Client: The target is a DUF4325 domain-containing protein from Hymenobacteraceae.

Target sequence: MDARTIKLMDCVTGTSTNTEGLALSLVLLTELKDGNVVKLSLDGCTPMSSSFLNSSFGEVVEEVGMDVIKNQLRLVDYKPSEAKQIKDYLALVSSLVK

Starting nanobody: EVQLVESGGGLVQPGGSLRLSCTASGMISRIYLMGWYRQAPGNQRELAATITGDGRTVYADSVKGRFTISRDKNTVYLQMNSLKPEDTAVYYCHLFQRVGSKGYKGYWGQGTQVTVSS

In silico complex, binder last:
């Protein structure tokens, strides 16, 4: 599988709304459902709101599950705090889905 | 390279309608998102509506029920009904597509002014 790099801030212009999160989720889902490995670059990323996380990563987990995310979605160019926020969010959401 | 050409902006009274269009030309590959951002004076550019390559749509809450996005090949349309003064902004076409085997790139139009004023 060919790894592909998506810069989050090239896909959407901000990380504060559910609208932006949903747009990102649709791009990620297209690649993940095709079986591609995606490197999601957080270079230049603004603070992520809970609405953004729910509509982006929450939608992705709900649709493809954590196994796909573990195998096919990789964070790159991130601050440690951003990686922790996303990982903590995914851990919480996956524990609720069972 | 890719060029985006917008049209359809203008001056309209509250309650009126406008239809924006944007045509992409040049090196078009697999389109992931094509849609419209808007920027009012003093504000940051915000996503108003976008449509995926397979036709799924996303709308800002502020425009749901009033705006309709559609796409025909490399042209995206935004039908704007029940326009309000708050819709006054420069509307920018945005395209996010695959470039080569490993990359993605976003492209922007020059913008078209929409003014809603009595």
């Amino acid at each position: 599988m060919d790894a592909r790099t998506i810069k989050l801030m090239d896909c959407v212009t901000g990380t504060s709304t559910n609208t932006e999160g949903l747009a990102l989720s649709l791009v990620l889902l297209t690649e993940l459902k095709d079986g591609n490995v995606v490197k999601l670059s957080l270079d230049g990323c603004t603070p992520m709101s809970s609405s953004f996380l729910n509509s982006s990563f929450g939608e992705v987990v709900e649709e493809v599950g954590m196994d796909v995310i573990k195998n096919q979605l990789r964070l790159v160019d991130y601050k440690p705090s951003e990686a922790k926020q996303i990982k903590d969010y995914l851990a919480l959401v996956s524990s609720l889905v069972k | 390279e890719v060029q985006l050409v917008e049209s359809g902006g203008g001056l309209v009274q509250p309650g009126g309608s406008l239809r924006l269009s944007c045509t992409a030309s040049g090196m078009i590959s697999r389109i992931y998102l094509m849609g419209w951002y808007r920027q009012a004076p003093g504000n940051q550019r915000e996503l108003a509506a976008t449509i995926t390559g397979d036709g799924r749509t996303v709308y800002a809450d502020s425009v749901k029920g009033r705006f309709t996005i559609s796409r025909d090949k490399n042209t995206v349309y935004l039908q704007m009904n029940s326009l309000k003064p708050e819709d006054t902004a420069v509307y920018y076409c945005h395209l996010f597509q695959r470039v080569g085997s490993k990359g993605y790139k976003g492209y922007w139009g020059q913008g078209t002014q929409v003014t809603v004023s009595s």

Consultant: All structures and outcomes here are computed predictions, untested by experiment.

Client: With each chain numbered sequentially, the first round is T52Q in the binder, whose CDR2 Thr52 rests against target Leu26. What happens?

Consultant: Predicted affinity decreases sharply, and no reliable binding mode emerges. Glutamine may be too long and polar beside that leucine.

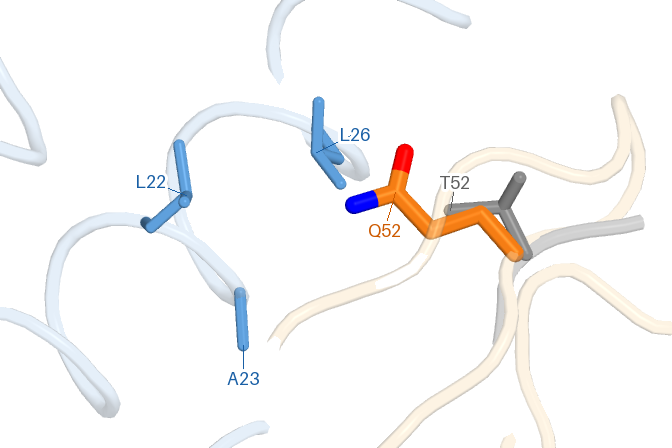
T52Q overlaid on the earlier pose near target Leu22, Ala23 and Leu26, with the old side chain gray, the new orange and target residues blue. The close-ups each come from a single predicted structure, whose polar contacts are dashed; the discussion ignores those that don't recur across predictions.

Client: And Y32I+R56Q+K102I? Tyr32 in CDR1 meets target Val27, Thr30 and Glu31; Arg56 in CDR2 meets target Leu26; Lys102 in CDR3 meets target Asp2 and Thr5.

Consultant: Predicted affinity is about unchanged, so the start remains the running best. Ile32 keeps only Val27, Gln56 keeps Leu26, and Ile102 adds target Arg4. A new salt bridge from binder Arg98 to target Asp34 may offset the losses.

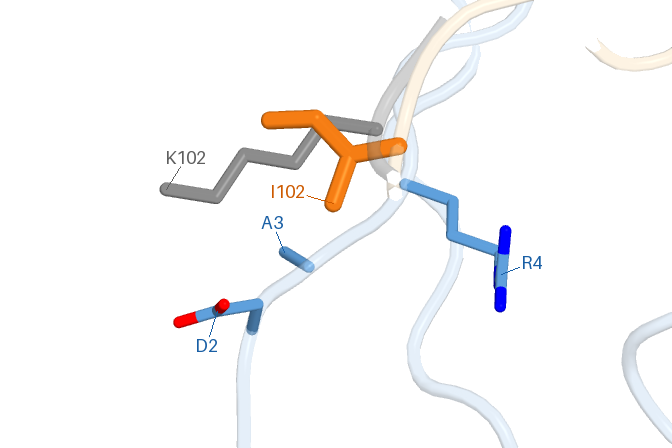
K102I beside target Asp2, Ala3 and Arg4.

Client: What about V58N+R98Y+Y104D? Val58 touches target Thr19 and Leu22, Arg98 pairs with target Glu31, and Tyr104 lies against target Arg4, Thr5, Ile6 and Glu31.

Consultant: The calculation strongly disfavors it and cannot place the binder reliably. Replacing two partners of Glu31 may hurt, though no substitution is isolated.

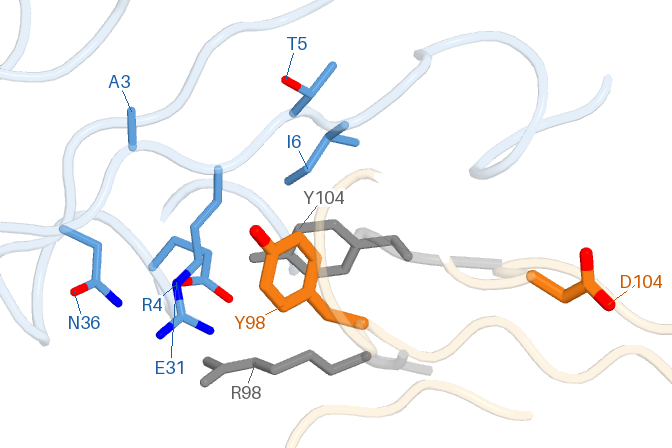
Y104D+R98Y overlaid on the earlier pose near target Arg4, Ile6 and Glu31.

Client: Next is H94F+K102R+Y104Q, all in CDR3. His94 grazes target Asp10 and Cys11, Lys102 shares a backbone hydrogen bond with target Thr5, and Tyr104 hydrogen-bonds to target Glu31.

Consultant: Predicted affinity increases, making this the running best. Phe94 has no lasting contact, Arg102 only brushes the target, and Gln104 touches target Ile6. Binder Arg56 gains a salt bridge to target Glu63, which may explain more than these sparse local contacts.

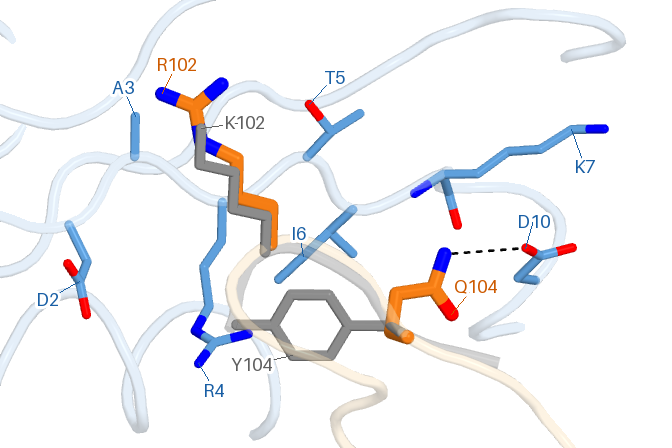
Y104Q+K102R beside target Asp2 through Lys7 and Asp10.

Client: What does Q104Y do, given Gln104's contact with target Ile6?

Consultant: It is heavily disfavored by the calculation. Tyr104 meets target Asp10 and the binder shifts, separating its Tyr37 from target Thr13 and its Phe96 from Asp10. The ring apparently fits this version of the loop poorly.

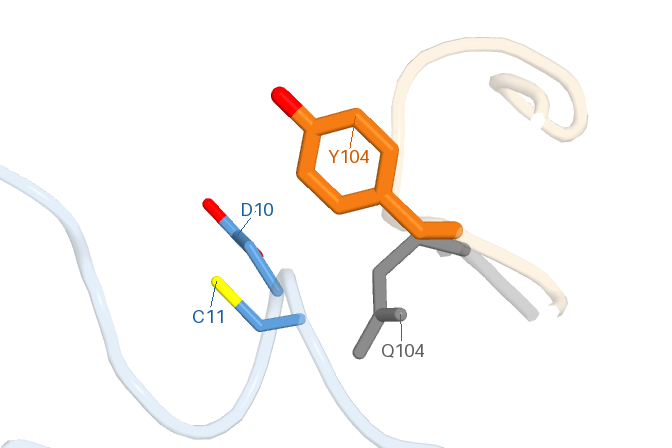
Q104Y near target Asp10 and Cys11, with the old binder overlaid on the new pose.

Client: And R102K? Arg102 skims target Ala3, Arg4 and Thr5.

Consultant: The calculation is indifferent, so arginine stays. Lysine touches target Asp2; either positive side chain seems acceptable.

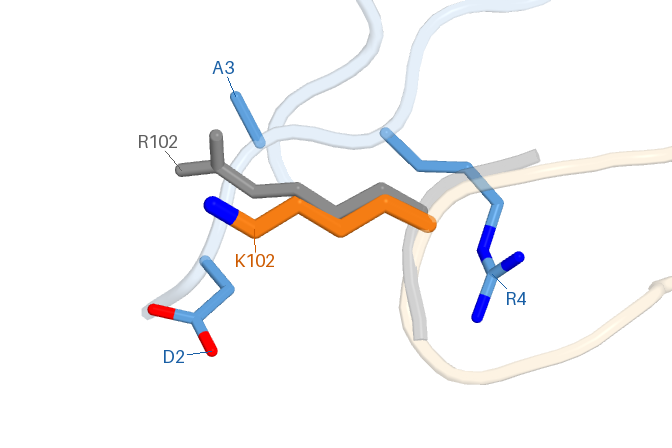
R102K beside target Asp2, Ala3 and Arg4.

Client: How does T52E+F96E+G100A fare? Thr52 contacts target Leu26, Phe96 covers target Asp10, Cys11 and Val27, and Gly100 grazes target Arg4.

Consultant: Predicted affinity decreases steeply, with no dependable pose. One plausible cause is Glu96 bringing negative charge to a partly nonpolar patch beside Asp10.

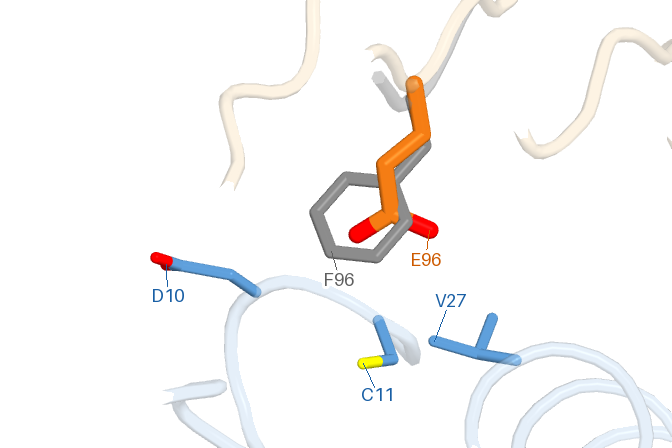
F96E overlaid on the earlier pose near target Asp10, Cys11 and Val27.

Client: And Y59F+F96D+R102L? Phe96 covers that same patch, while Tyr59 brushes target Thr19 and Arg102 skims target Ala3 through Thr5.

Consultant: This is strongly disfavored by the calculation, leaving the placement uncertain. Aspartate could likewise repel target Asp10, though the other substitutions may contribute.

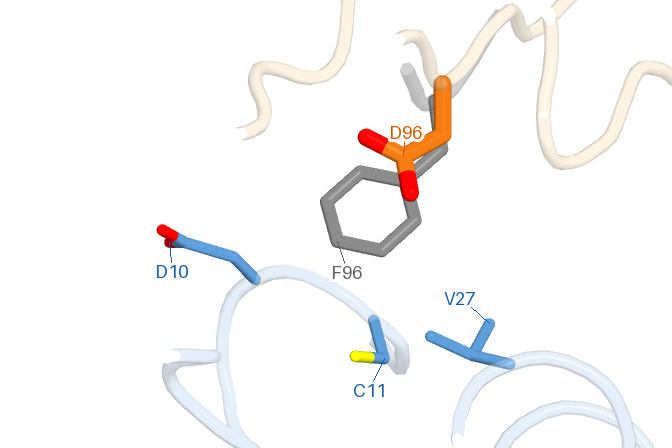
F96D overlaid on the earlier pose near target Asp10, Cys11 and Val27.

Client: What about G106A? Gly106, in CDR3, has no persistent target contact.

Consultant: The calculation favors it, and it joins the running best. Ala106 lightly touches target Asp10, and binder Phe96 regains target Ile6. Alanine is less flexible than glycine and may steady the loop.

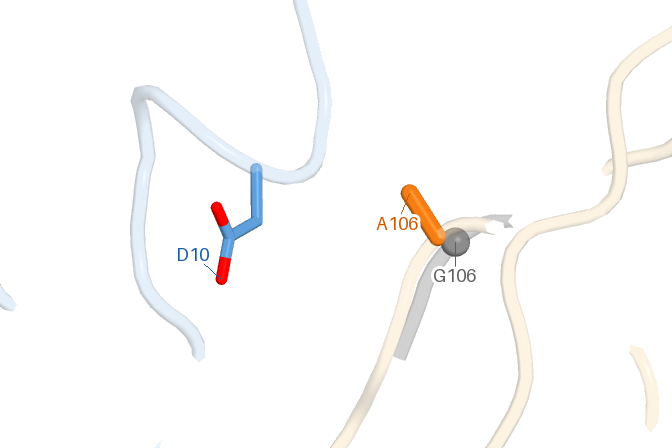
G106A beside target Asp10.

Client: This round applies Q104Y to that design, where Gln104 touches target Ile6 and hydrogen-bonds to target Asp10.

Consultant: Predicted affinity increases, and tyrosine is carried forward. It lies against Ile6 and Asp10, hydrogen-bonding to Asp10 and the backbone of target Lys7. Binder Phe96 gives up Ile6 and Asp10, while binder Leu33 gains target Leu26. Only Ala106 distinguishes this from the earlier Q104Y variant, so it probably shapes the loop to accommodate the ring.

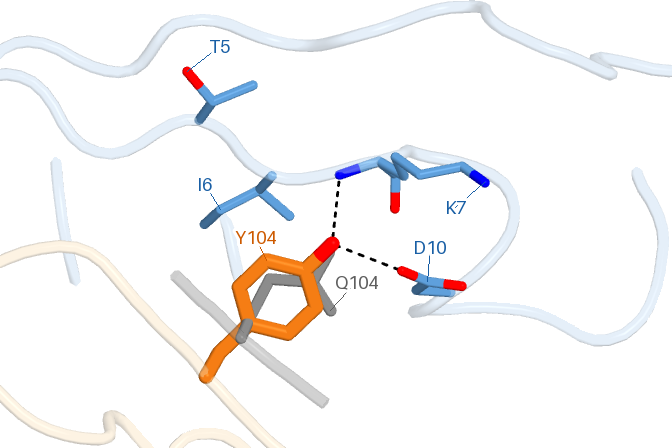
Q104Y beside target Thr5, Ile6, Lys7 and Asp10.

Client: And R102K now, with Arg102 skimming target Asp2 through Thr5?

Consultant: Predicted affinity holds roughly level, and arginine remains. Lysine again reaches Asp2, apparently a contact of little consequence.

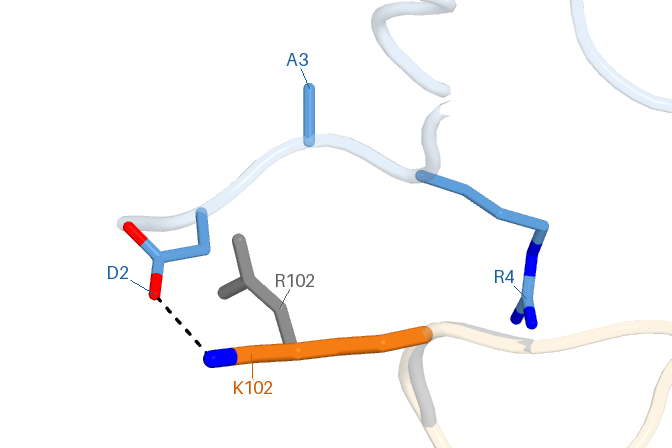
R102K near target Asp2, Ala3 and Arg4.

Client: What of R56W? Arg56 lies along target Leu26 and pairs with target Glu63, close to the target's positive Lys33.

Consultant: There is a large decrease in predicted affinity, and no trustworthy pose. Tryptophan cannot form the salt bridge and may be too bulky.

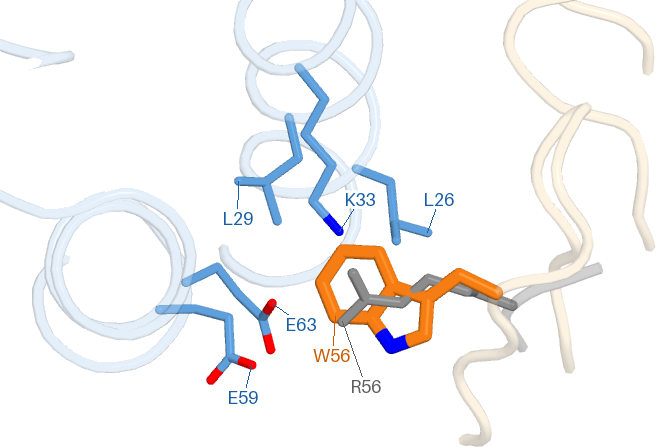
R56W among target Leu26, Leu29, Lys33, Glu59 and Glu63.

Client: And F96Y? Phe96 now sits against target Cys11 and Val27.

Consultant: The calculation strongly disfavors it, finding no settled arrangement. The added hydroxyl probably lacks room or a hydrogen-bond partner there.

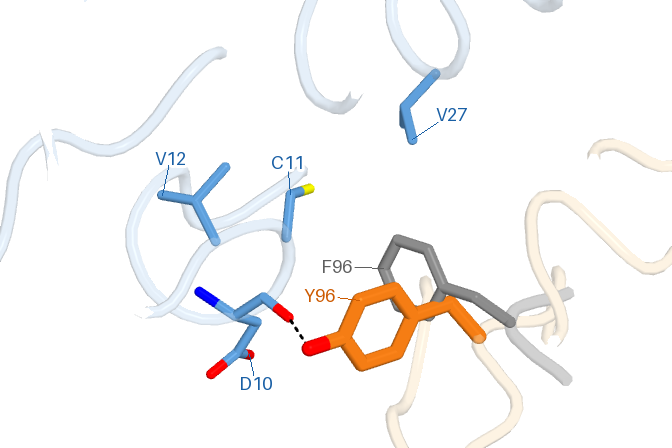
F96Y beside target Asp10, Cys11, Val12 and Val27.

Client: Next is R30S+R56Q+R98D. Arg30 forms a salt bridge with target Asp34, Arg56 with target Glu63, and Arg98 with target Glu31 and Asp34.

Consultant: Predicted affinity decreases greatly, and the pose is unresolved. Those acidic residues lose positive partners, and binder Asp98 may add repulsion.

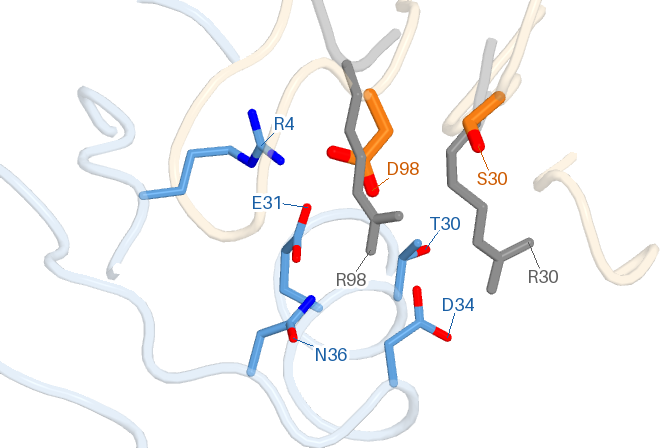
R98D+R30S overlaid on the earlier pose near target Arg4, Thr30, Glu31 and Asp34.

Client: How about L33F+T52E+R102S? Leu33 touches target Ala23, Leu26 and Val27, Thr52 shares Leu26, and Arg102 skims target Asp2 through Thr5.

Consultant: It is disfavored by the calculation by a wide margin. The binder shifts: Phe33 keeps only Leu26, Glu52 has no stable contact, and Ser102 grazes Thr5. Extra bulk and charge probably suit this nonpolar helix face poorly.

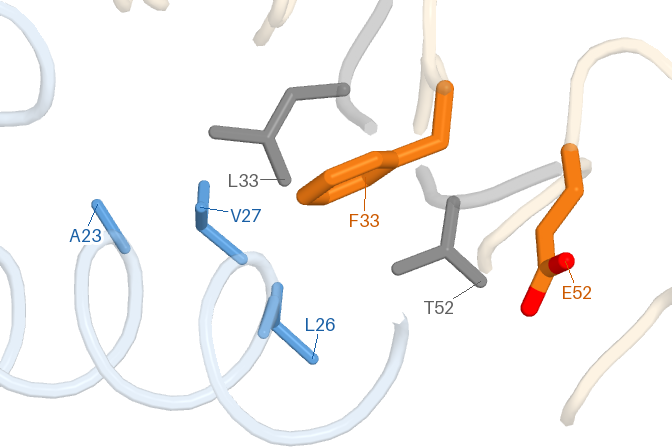
L33F+T52E beside target Ala23, Leu26 and Val27.

Client: And R98N alone? Arg98 bridges target Glu31 and Asp34 but also touches the target's like-charged Arg4.

Consultant: Predicted affinity decreases markedly, without a credible pose. The salt bridges, which short, neutral asparagine cannot make, seem to outweigh any repulsion from Arg4.

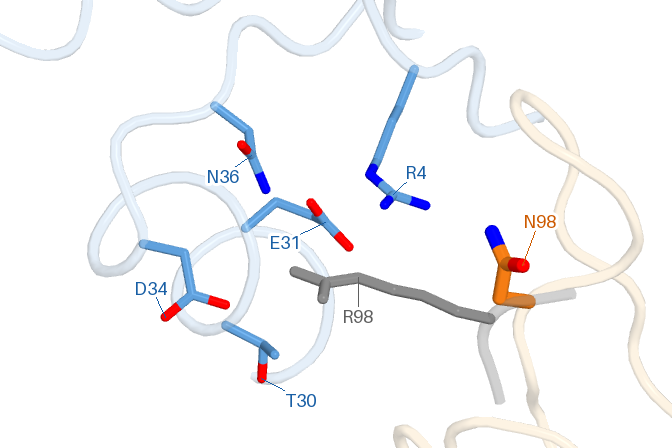
R98N near target Arg4, Glu31 and Asp34.

Client: What about R56Q alone, with Arg56 contacting target Leu26 and Glu63?

Consultant: The calculation heavily disfavors it, and Gln56 holds no lasting contact. Glutamine was tolerated with other substitutions in the second round, before the Glu63 bridge appeared, suggesting the design has come to depend on that bridge.

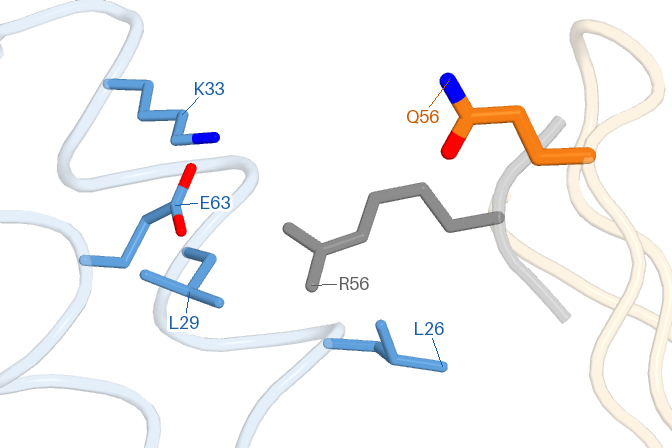
R56Q beside target Leu26, Leu29, Lys33 and Glu63.

Client: And Y32G+R56L+R98K? Tyr32 touches target Val27, Thr30 and Glu31, while the arginines pair with target Glu63, Glu31 and Asp34.

Consultant: Predicted affinity decreases severely, with no clear placement. Glycine removes the ring, leucine removes a charge, and lysine may not span both acids; their shares cannot be separated.

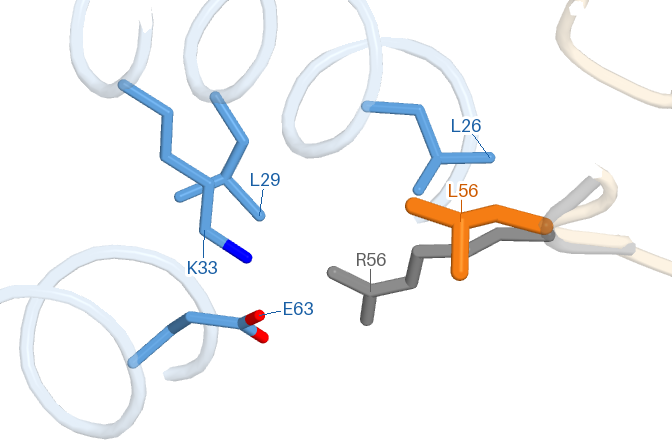
R56L overlaid on the earlier pose near target Leu26, Leu29, Lys33 and Glu63.

Client: What does S101L do? Ser101, in CDR3, hydrogen-bonds through its backbone to target Arg4.

Consultant: The calculation shows no real preference, so serine stays. Leucine keeps the bond, presumably because it needs only the backbone.

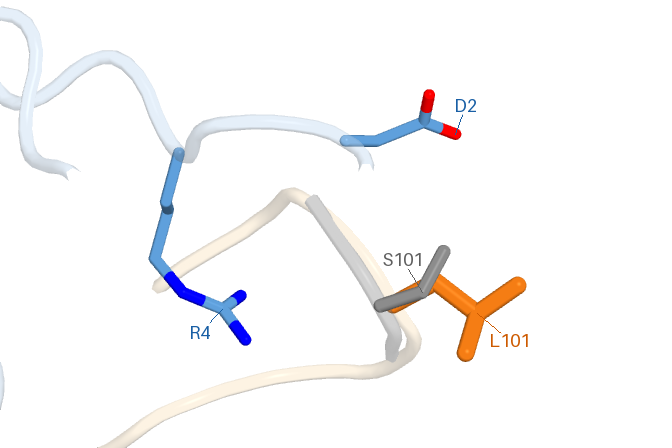
S101L beside target Asp2 and Arg4.

Client: Which design comes out best overall?

Consultant: The one carrying H94F+K102R+G106A, with Tyr104 restored. Its predicted affinity is far above the start's, and its interface is modelled with confidence.

Final sequence: EVQLVESGGGLVQPGGSLRLSCTASGMISRIYLMGWYRQAPGNQRELAATITGDGRTVYADSVKGRFTISRDKNTVYLQMNSLKPEDTAVYYCFLFQRVGSRGYKAYWGQGTQVTVSS

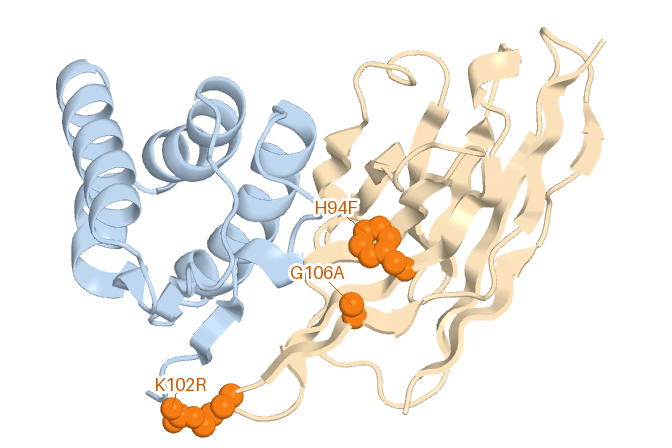
The whole final complex, with the target pale blue, the binder pale orange and side chains differing from the start as orange spheres.

Client: What does this target want from a binder?

Consultant: The predictions favor a largely nonpolar center flanked by positive charges. Modest, uncharged side chains at binder Leu33, Thr52 and Val58 cover the target helix around Leu26, while binder Phe96 gives target Cys11 and Val27 a ring without a hydroxyl. Binder Arg56 and Arg98 reach target Glu63, Glu31 and Asp34. Binder Arg30 also pairs with Asp34, though its contribution is never isolated.

In CDR3, the predictions favor Tyr104 over glutamine against target Ile6 and Asp10 once Ala106 is present. Binder position 101 accepts serine or leucine, and 102 lysine or arginine. The predictions argue against replacing Arg56 or Arg98, or introducing glutamine at 52 or tyrosine at 96. Acids at 52 or 96 and extra bulk at 33 also look unfavorable, although that evidence comes only from combined substitutions.